Editing a nanobody against a bacterial DUF4911 domain-containing protein

The target is a bacterial DUF4911 domain-containing protein: MQVLPEECSVRNYLIDPYQIHYLRFIIEAYPGMAVVSTVDSTLGLVSIAVAPGCESDILQILEAERETLKLSEVDLNS

The starting nanobody, numbered sequentially along its chain, is: DVQLQESGGGLVQAGGSLRLSCAASGSSISRYIVGWWRQAPGKEREFVARIAAGIPAGLADSVKGRFTISIDSAENTLALQMNRLKPEDTAVYYCFAYRSNYYWGQGTQVTVSS

Co-folded model of the target and the binder:
Amino acid sequence: MQVLPEECSVRNYLIDPYQIHYLRFIIEAYPGMAVVSTVDSTLGLVSIAVAPGCESDILQILEAERETLKLSEVDLNS
Amino acid sequence: DVQLQESGGGLVQAGGSLRLSCAASGSSISRYIVGWWRQAPGKEREFVARIAAGIPAGLADSVKGRFTISIDSAENTLALQMNRLKPEDTAVYYCFAYRSNYYWGQGTQVTVSS
């Protein structure tokens, strides 16, 4: 039996800072799918670590809320 | 890494306008979240505005409607257009760039007289 490593995928977003709490509320309603970390609350910069296999569901949730959250994905990986 | 140099600060009367510029070197500004913070004498630093290439600007409530932030990728510069200036806008304005670390300019003084 072979145990394969599983990794969360991480995406970074700029968001309206007043909406960070709402983003956490939405994501935490789906336990085990993703974790939101606040990278810089003043900039409105958050990271979302998505469990393997949950990517399409999480992205669909985020797209549904994109306008309300003023959410934009930003590429900070080098 | 990126190096940042602010310019455009000065003395202006209340109600006037001023345009700050931040020149980036060593790297393309479009790779970073960039923006401005300010610090008035005796006060903590205050966020002013941030922007990233292709992403709408975020501005502090205190400056919305009066300040505009923009990137010029061709010139590798960041600008802050400040209109309808008030004495409470008096501060040293610092340009920043963020990607994994923060990079800061040296600051430029803006003074708004009554």

Every structure and binding effect described here is predicted by computation, and none is measured.

Round 1 makes G58F in CDR2, where the binder's Gly58 has no lasting contact with the target. Predicted binding is enhanced over the starting design. The new Phe58 rests against target Pro17, and since aromatic rings pack well on proline, this added surface probably explains the gain, despite two contacts lost elsewhere. The variant becomes the reference, the design on which further edits are made and judged.

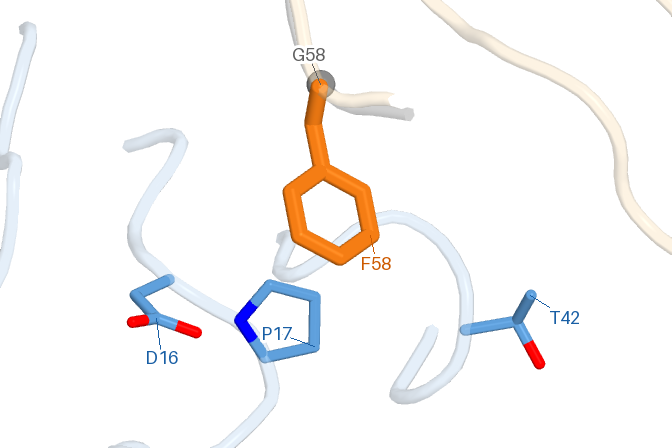
G58F near target Asp16, Pro17 and Thr42, with the old side chain gray, the new one orange and target residues blue. In every panel, a dashed line is a polar contact in that particular model; a bond that most other predictions lack is treated as absent in the text.

Round 2 makes I55T/R99K. Ile55 in CDR2 lies against target Leu14, Ser72 and Val74, while Arg99 in CDR3 touches target Leu76 and hydrogen-bonds to the Ser78 backbone. Computed binding moves upward. Thr55 keeps only target Ser72 and Lys99 only Leu76, so the contacts do not explain the gain, and neither edit can be credited alone. Both enter the reference.

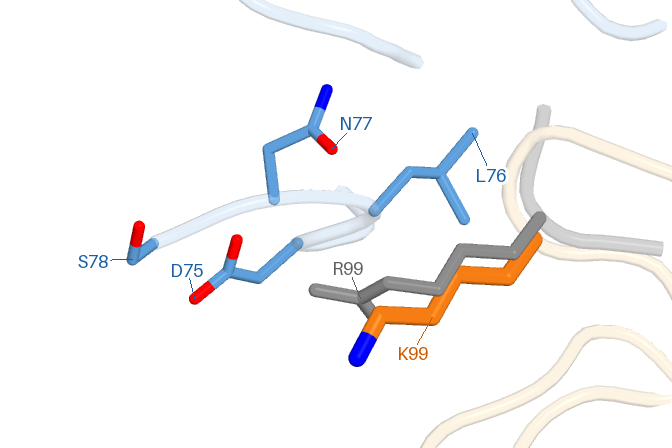
R99K beside target Asp75, Leu76, Asn77 and Ser78.

Round 3 makes Y98I/K99G in CDR3, where Tyr98 meets target Leu45 and Lys99 meets target Leu76. The expected effect on affinity is detrimental. Both replacements only graze the target, and binder Ile33 loses target Leu76. New backbone hydrogen bonds from binder Arg31 and Ser100 apparently cannot make up for the lost packing on leucines. The reference stays.

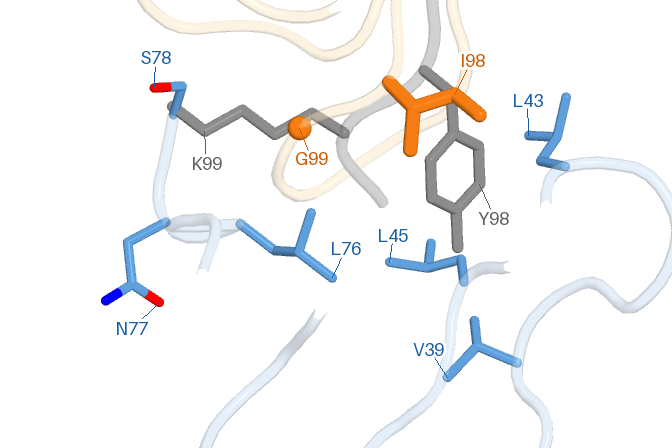
Y98I/K99G with target Val39, Leu43, Leu45 and Leu76 to Ser78.

Round 4 makes R50Y/F58Y in CDR2. Arg50 lies along target Leu14 and Leu43 and hydrogen-bonds to the backbone of Ile15 and Leu43, while Phe58 touches target Pro17 and Tyr18. The variant's modelled affinity is far lower than that of the reference, and it is dropped. No reliable pose emerges. Tyrosine probably cannot reproduce arginine's two backbone bonds, though the edits are not separated.

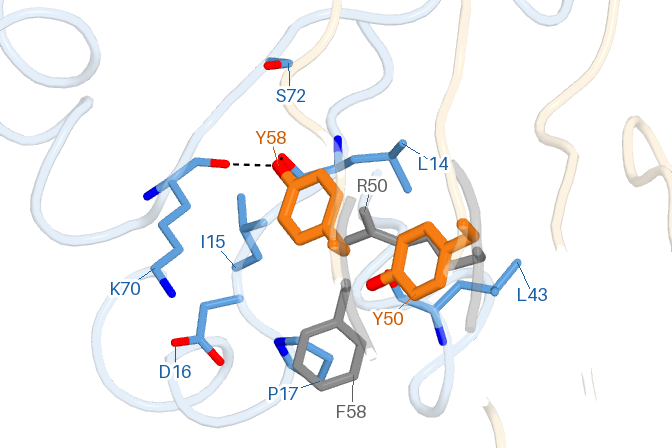
R50Y/F58Y with target Leu14, Ile15, Pro17 and Leu43.

Round 5 makes A52K in CDR2, where Ala52 just brushes target Leu14 and Val74. Binding is predicted to be roughly preserved. The longer Lys52 packs against target Val74, but this contact seems to bring little net benefit, and the reference is unchanged.

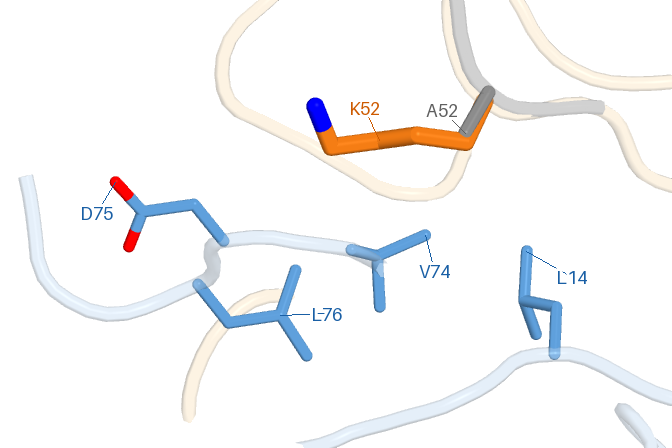
A52K near target Leu14, Val74, Asp75 and Leu76.

Round 6 examines A53S, at a CDR2 position with no persistent target contact. Predicted binding is essentially unaffected. Ser53 does not engage the target either, so its hydroxyl presumably has no partner there. The edit is not kept.

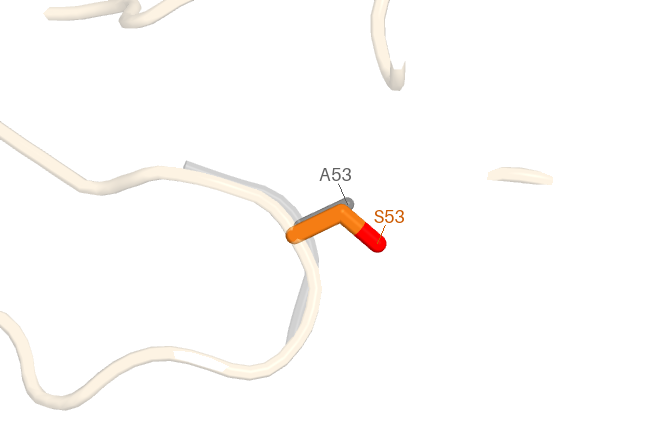
A53S, with no target residue near enough to be drawn.

Round 7 makes T55D/Y102H. Thr55 touches target Ser72, and Tyr102 in CDR3 hydrogen-bonds to target Asp40 while leaning on Leu43. Computed binding moves sharply downward. Asp55 gains a hydrogen bond to target Ser72, but His102 hardly reaches target Asp40, and binder Ile33 loses Leu76. The shorter ring at 102 is a plausible cause, as is the cost of partly burying a charge at 55. Neither edit is kept.

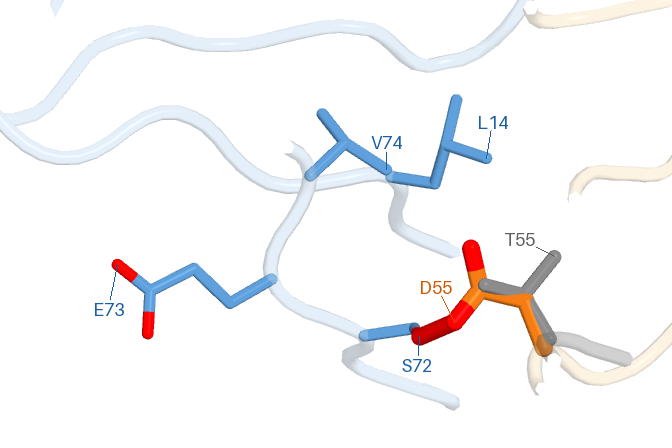
T55D near target Leu14, Ser72, Glu73 and Val74.

Round 8 makes I33Y in CDR1, where Ile33 sits among target Leu14, Leu45 and Leu76. The expected effect on affinity is strongly detrimental. The variant cannot be placed on the target with confidence, possibly because a large ring with a polar tip does not fit this cluster of leucines. Ile33 stays.

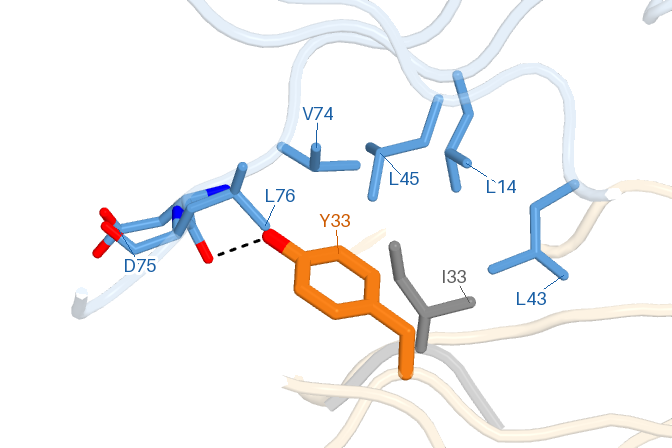
I33Y among target Leu14, Leu43, Leu45 and Val74 to Leu76.

Round 9 makes A52K/F96S. Ala52 grazes target Leu14 and Val74, and Phe96 in CDR3 presses on target Leu43. Modelled affinity is higher than that of the reference. Lys52 again reaches target Val74 and Ser96 makes no stable contact, while binder Ile33 gains target Leu43 and binder Arg31 gains target Ser78. Since A52K alone is neutral, the gain points to F96S, by itself or in concert with Lys52. Removing the ring may let neighboring side chains settle closer around target Leu43. Both edits join the reference.

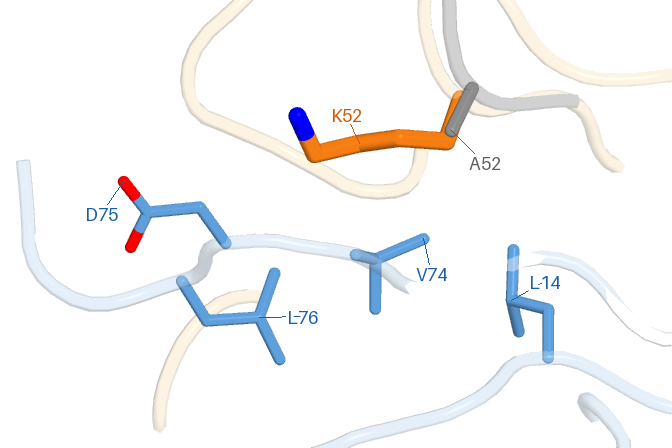
A52K with target Leu14 and Val74 to Leu76.

Round 10 makes I33S/P56G. Ile33 now touches target Leu14, Leu43, Leu45 and Leu76, whereas Pro56 in CDR2 only skims target Ser72. Binding is predicted to be severely impaired, and the pair is dropped. There is no trustworthy pose. Serine is probably too small and polar for the leucines, and glycine may also loosen CDR2.

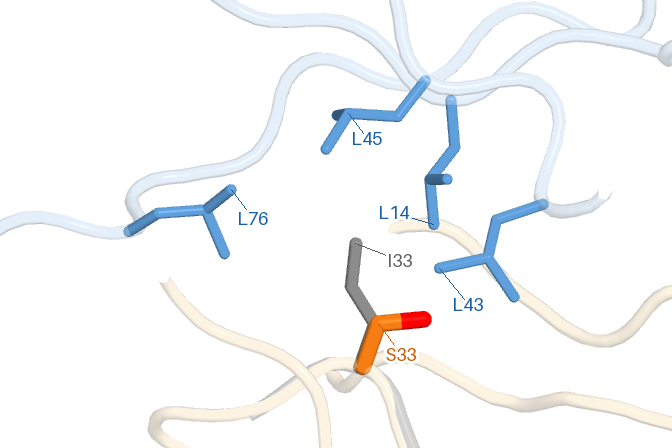
I33S laid onto the earlier design's pose, with target Leu14, Leu43, Leu45 and Leu76.

Round 11 examines K99Y/Y102F. Lys99 touches target Leu76, and Tyr102 packs against target Asp40 and Leu43 with its hydrogen bond to Asp40. Predicted binding is greatly diminished. Tyr99 keeps target Leu76 and adds packing and a backbone hydrogen bond at Asn77. Phe102 keeps target Leu43 but has no hydroxyl to offer Asp40. That missing bond is a likely cost, though Tyr99 may contribute, and binder Arg31 also stops packing against target Ser78. The reference stands.

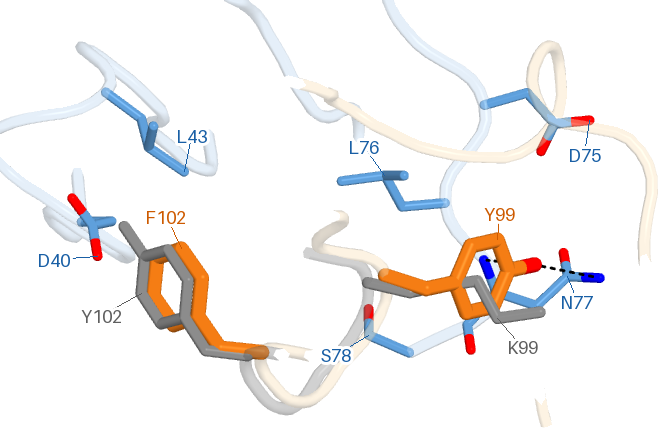
K99Y/Y102F with target Asp40, Leu43 and Asp75 to Ser78.

Round 12 makes R50S/F58Y. Arg50 holds the target backbone at Ile15 and Leu43 and lies against Leu14 and Leu43, while Phe58 covers target Pro17. Computed binding moves downward. Tyr58 still covers the proline, but Ser50 scarcely reaches target Leu43 and forms neither backbone bond, making the loss of arginine the likelier cause. The edits are set aside.

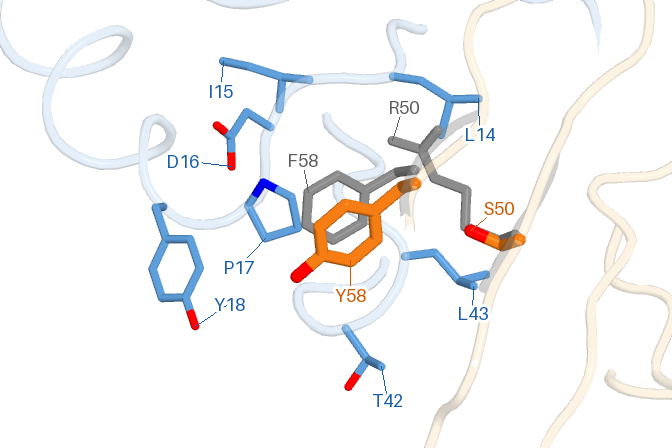
R50S/F58Y with target Leu14 to Tyr18, Thr42 and Leu43.

Round 13 makes T55R/Y98V. Thr55 rests on target Ser72, and Tyr98 on target Leu43 and Leu45. The expected effect on affinity is detrimental. The pose shifts: Arg55 finds no regular partner, Val98 meets target Leu14 and Leu43, and binder Ile33 loses target Leu43 and Leu45. New contacts from framework Trp37 and Arg45 around target Thr42 seem not to offset the disturbed leucine packing. Neither edit carries forward.

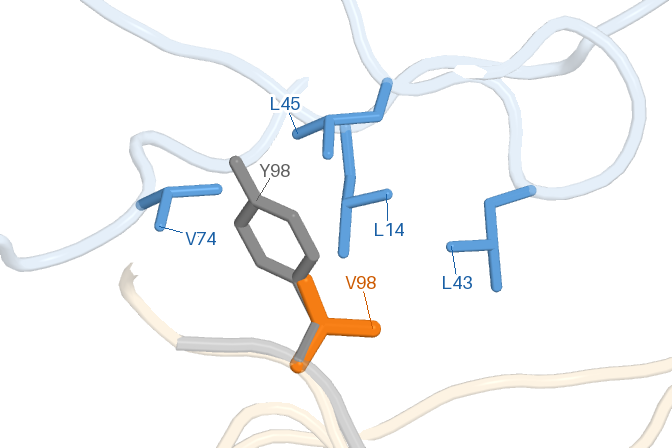
Y98V with the old binder laid onto the new pose, near target Leu14, Leu43, Leu45 and Val74.

Round 14 makes R50L/F58W, replacing the arginine bonded to the backbone of target Ile15 and Leu43 and the ring on target Pro17. Modelled affinity is far lower than that of the reference, which stays. No dependable pose is found. Leucine's side chain cannot donate hydrogen bonds and tryptophan may be too bulky, so either could be responsible.

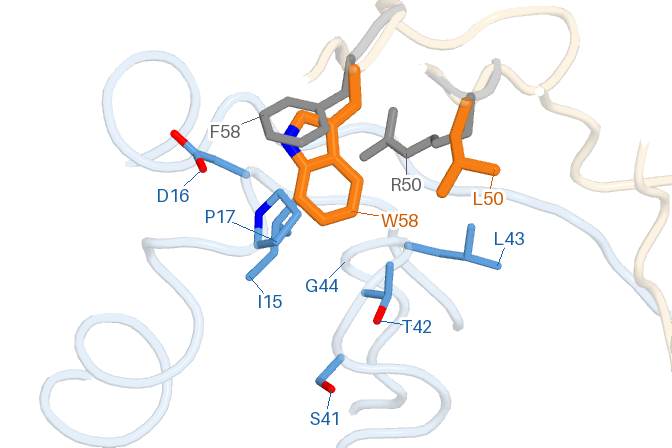
R50L/F58W laid onto the earlier design's pose, with target Ile15 to Pro17 and Ser41 to Gly44.

Round 15 makes I33L, at the CDR1 residue that touches target Leu14, Leu43, Leu45 and Leu76. Binding is predicted to be impaired. Leu33 retains target Leu14 and Leu43 but loses Leu45 and Leu76. Leucine matches isoleucine in size and is similarly nonpolar, which suggests that the position of the branch matters here. Ile33 is retained.

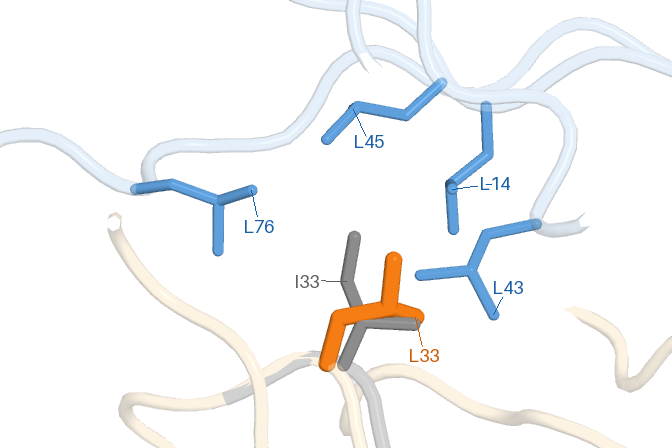
I33L among target Leu14, Leu43, Leu45 and Leu76.

Round 16 examines R50K/Y98S. Arg50 bonds to the backbone of target Ile15 and Leu43, and Tyr98 covers target Leu43 and Leu45. Predicted binding is greatly diminished, and the pair is discarded. The pose is uncertain. Lysine keeps the charge but lacks arginine's broad, flat set of hydrogen-bond donors, and serine offers the leucines little surface, so both may contribute.

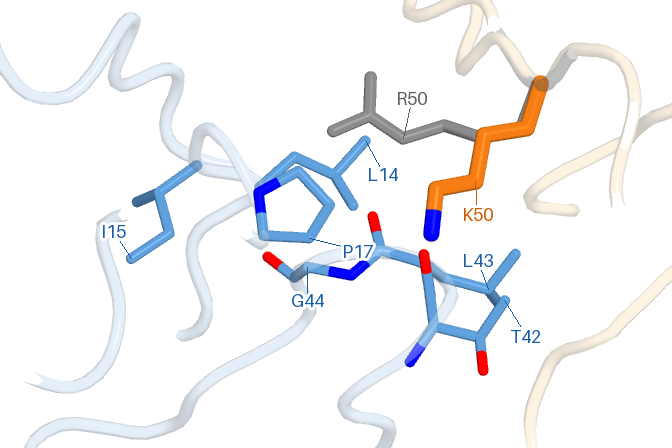
R50K laid onto the earlier design's pose, with target Leu14, Ile15, Pro17 and Thr42 to Gly44.

Round 17 makes I33N/P56V. Ile33 sits in the target's leucine cluster, and Pro56 lightly touches target Ser72. Computed binding moves steeply downward. The binder adopts a different pose, with Asn33 against only target Leu14 and Val56 grazing target Arg66. A polar amide probably suits the leucines poorly, although losing proline may also reshape CDR2. The reference is unchanged.

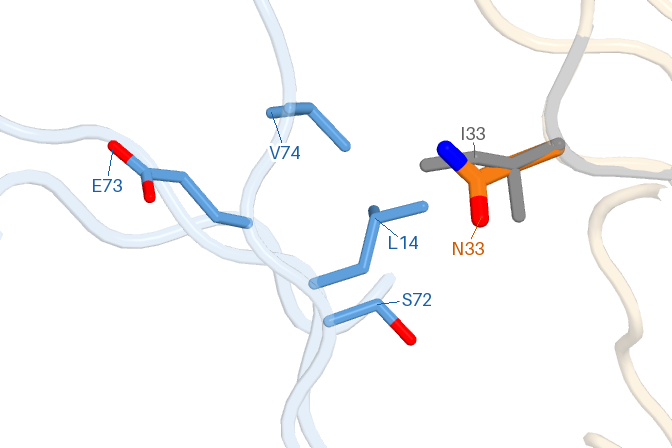
I33N with the old binder laid onto the new pose, near target Leu14 and Ser72 to Val74.

Round 18 makes R50Y/Y102H. Arg50 hydrogen-bonds to the target backbone and Tyr102 to target Asp40, and both touch target Leu43. The expected effect on affinity is strongly detrimental, and the edits are dropped. With no reliable pose there are no contacts to read, but weakening two polar anchors at once is a plausible reason.

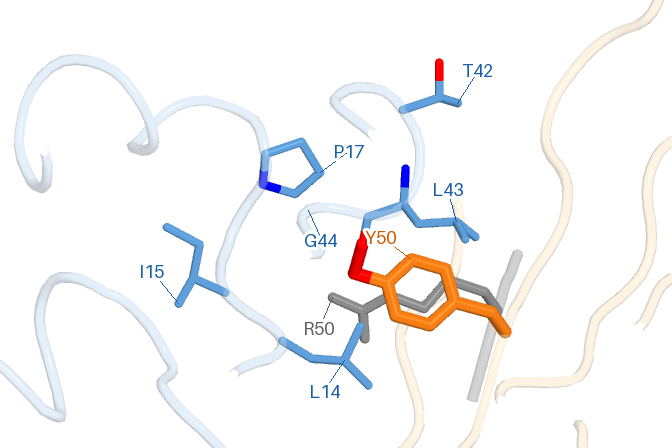
R50Y near target Leu14, Ile15, Pro17 and Thr42 to Gly44.

Round 19 makes Y102V, replacing the ring that lies on target Leu43 and bonds to Asp40. Modelled affinity is lower than that of the reference, so Tyr102 stays. Val102 has no sustained target contact, binder Ile33 loses target Leu43, and binder Arg31 no longer packs against target Ser78. This single edit suggests that the tyrosine itself matters, probably for both its reach and its hydroxyl.

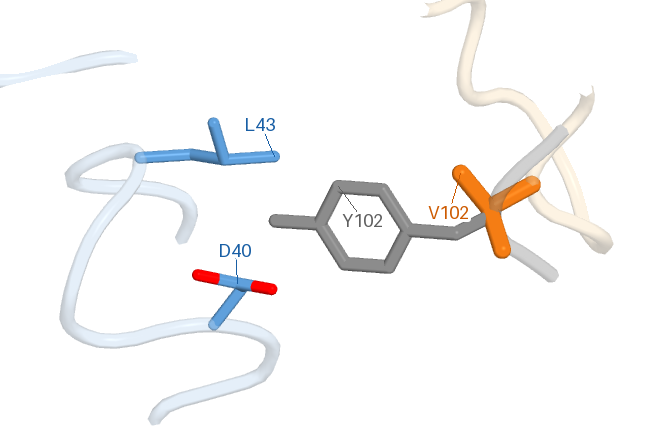
Y102V beside target Asp40 and Leu43.

The best design overall carries A52K/I55T/G58F/F96S/R99K, has a confidently modelled interface, and is predicted to bind far better than the start: DVQLQESGGGLVQAGGSLRLSCAASGSSISRYIVGWWRQAPGKEREFVARIKAGTPAFLADSVKGRFTISIDSAENTLALQMNRLKPEDTAVYYCSAYKSNYYWGQGTQVTVSS

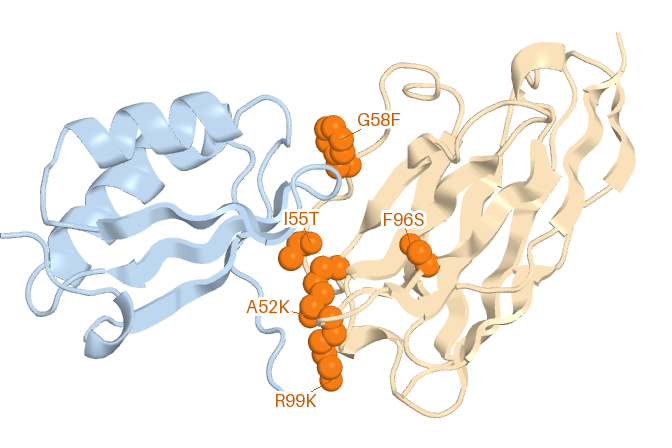
The whole final complex, with the target pale blue, the binder pale orange and side chains that differ from the start as orange spheres.

The predictions favor a binder that covers target Leu14, Leu43, Leu45 and Leu76 with closely fitting side chains and anchors the edges of this patch with hydrogen bonds. At binder position 33 they prefer isoleucine, even over leucine. They favor arginine at 50, bonding to the backbone of target Ile15 and Leu43, and tyrosine at 102, linking target Asp40 and Leu43. Tyrosine at 98 appears to complete the cover over the leucines, although 50 and 98 are only ever changed alongside other positions.

Around this core, the predictions favor phenylalanine at 58 against target Pro17, and a small serine over phenylalanine at 96, at least when Lys52 is present. Thr55 and Lys99 are favored as a pair, while position 53 takes alanine or serine equally well. The predictions argue against bulky or polar residues at 33, smaller side chains at 98, and any replacement that gives up the hydrogen bonds of Arg50 or Tyr102, even when the variant gains contacts elsewhere.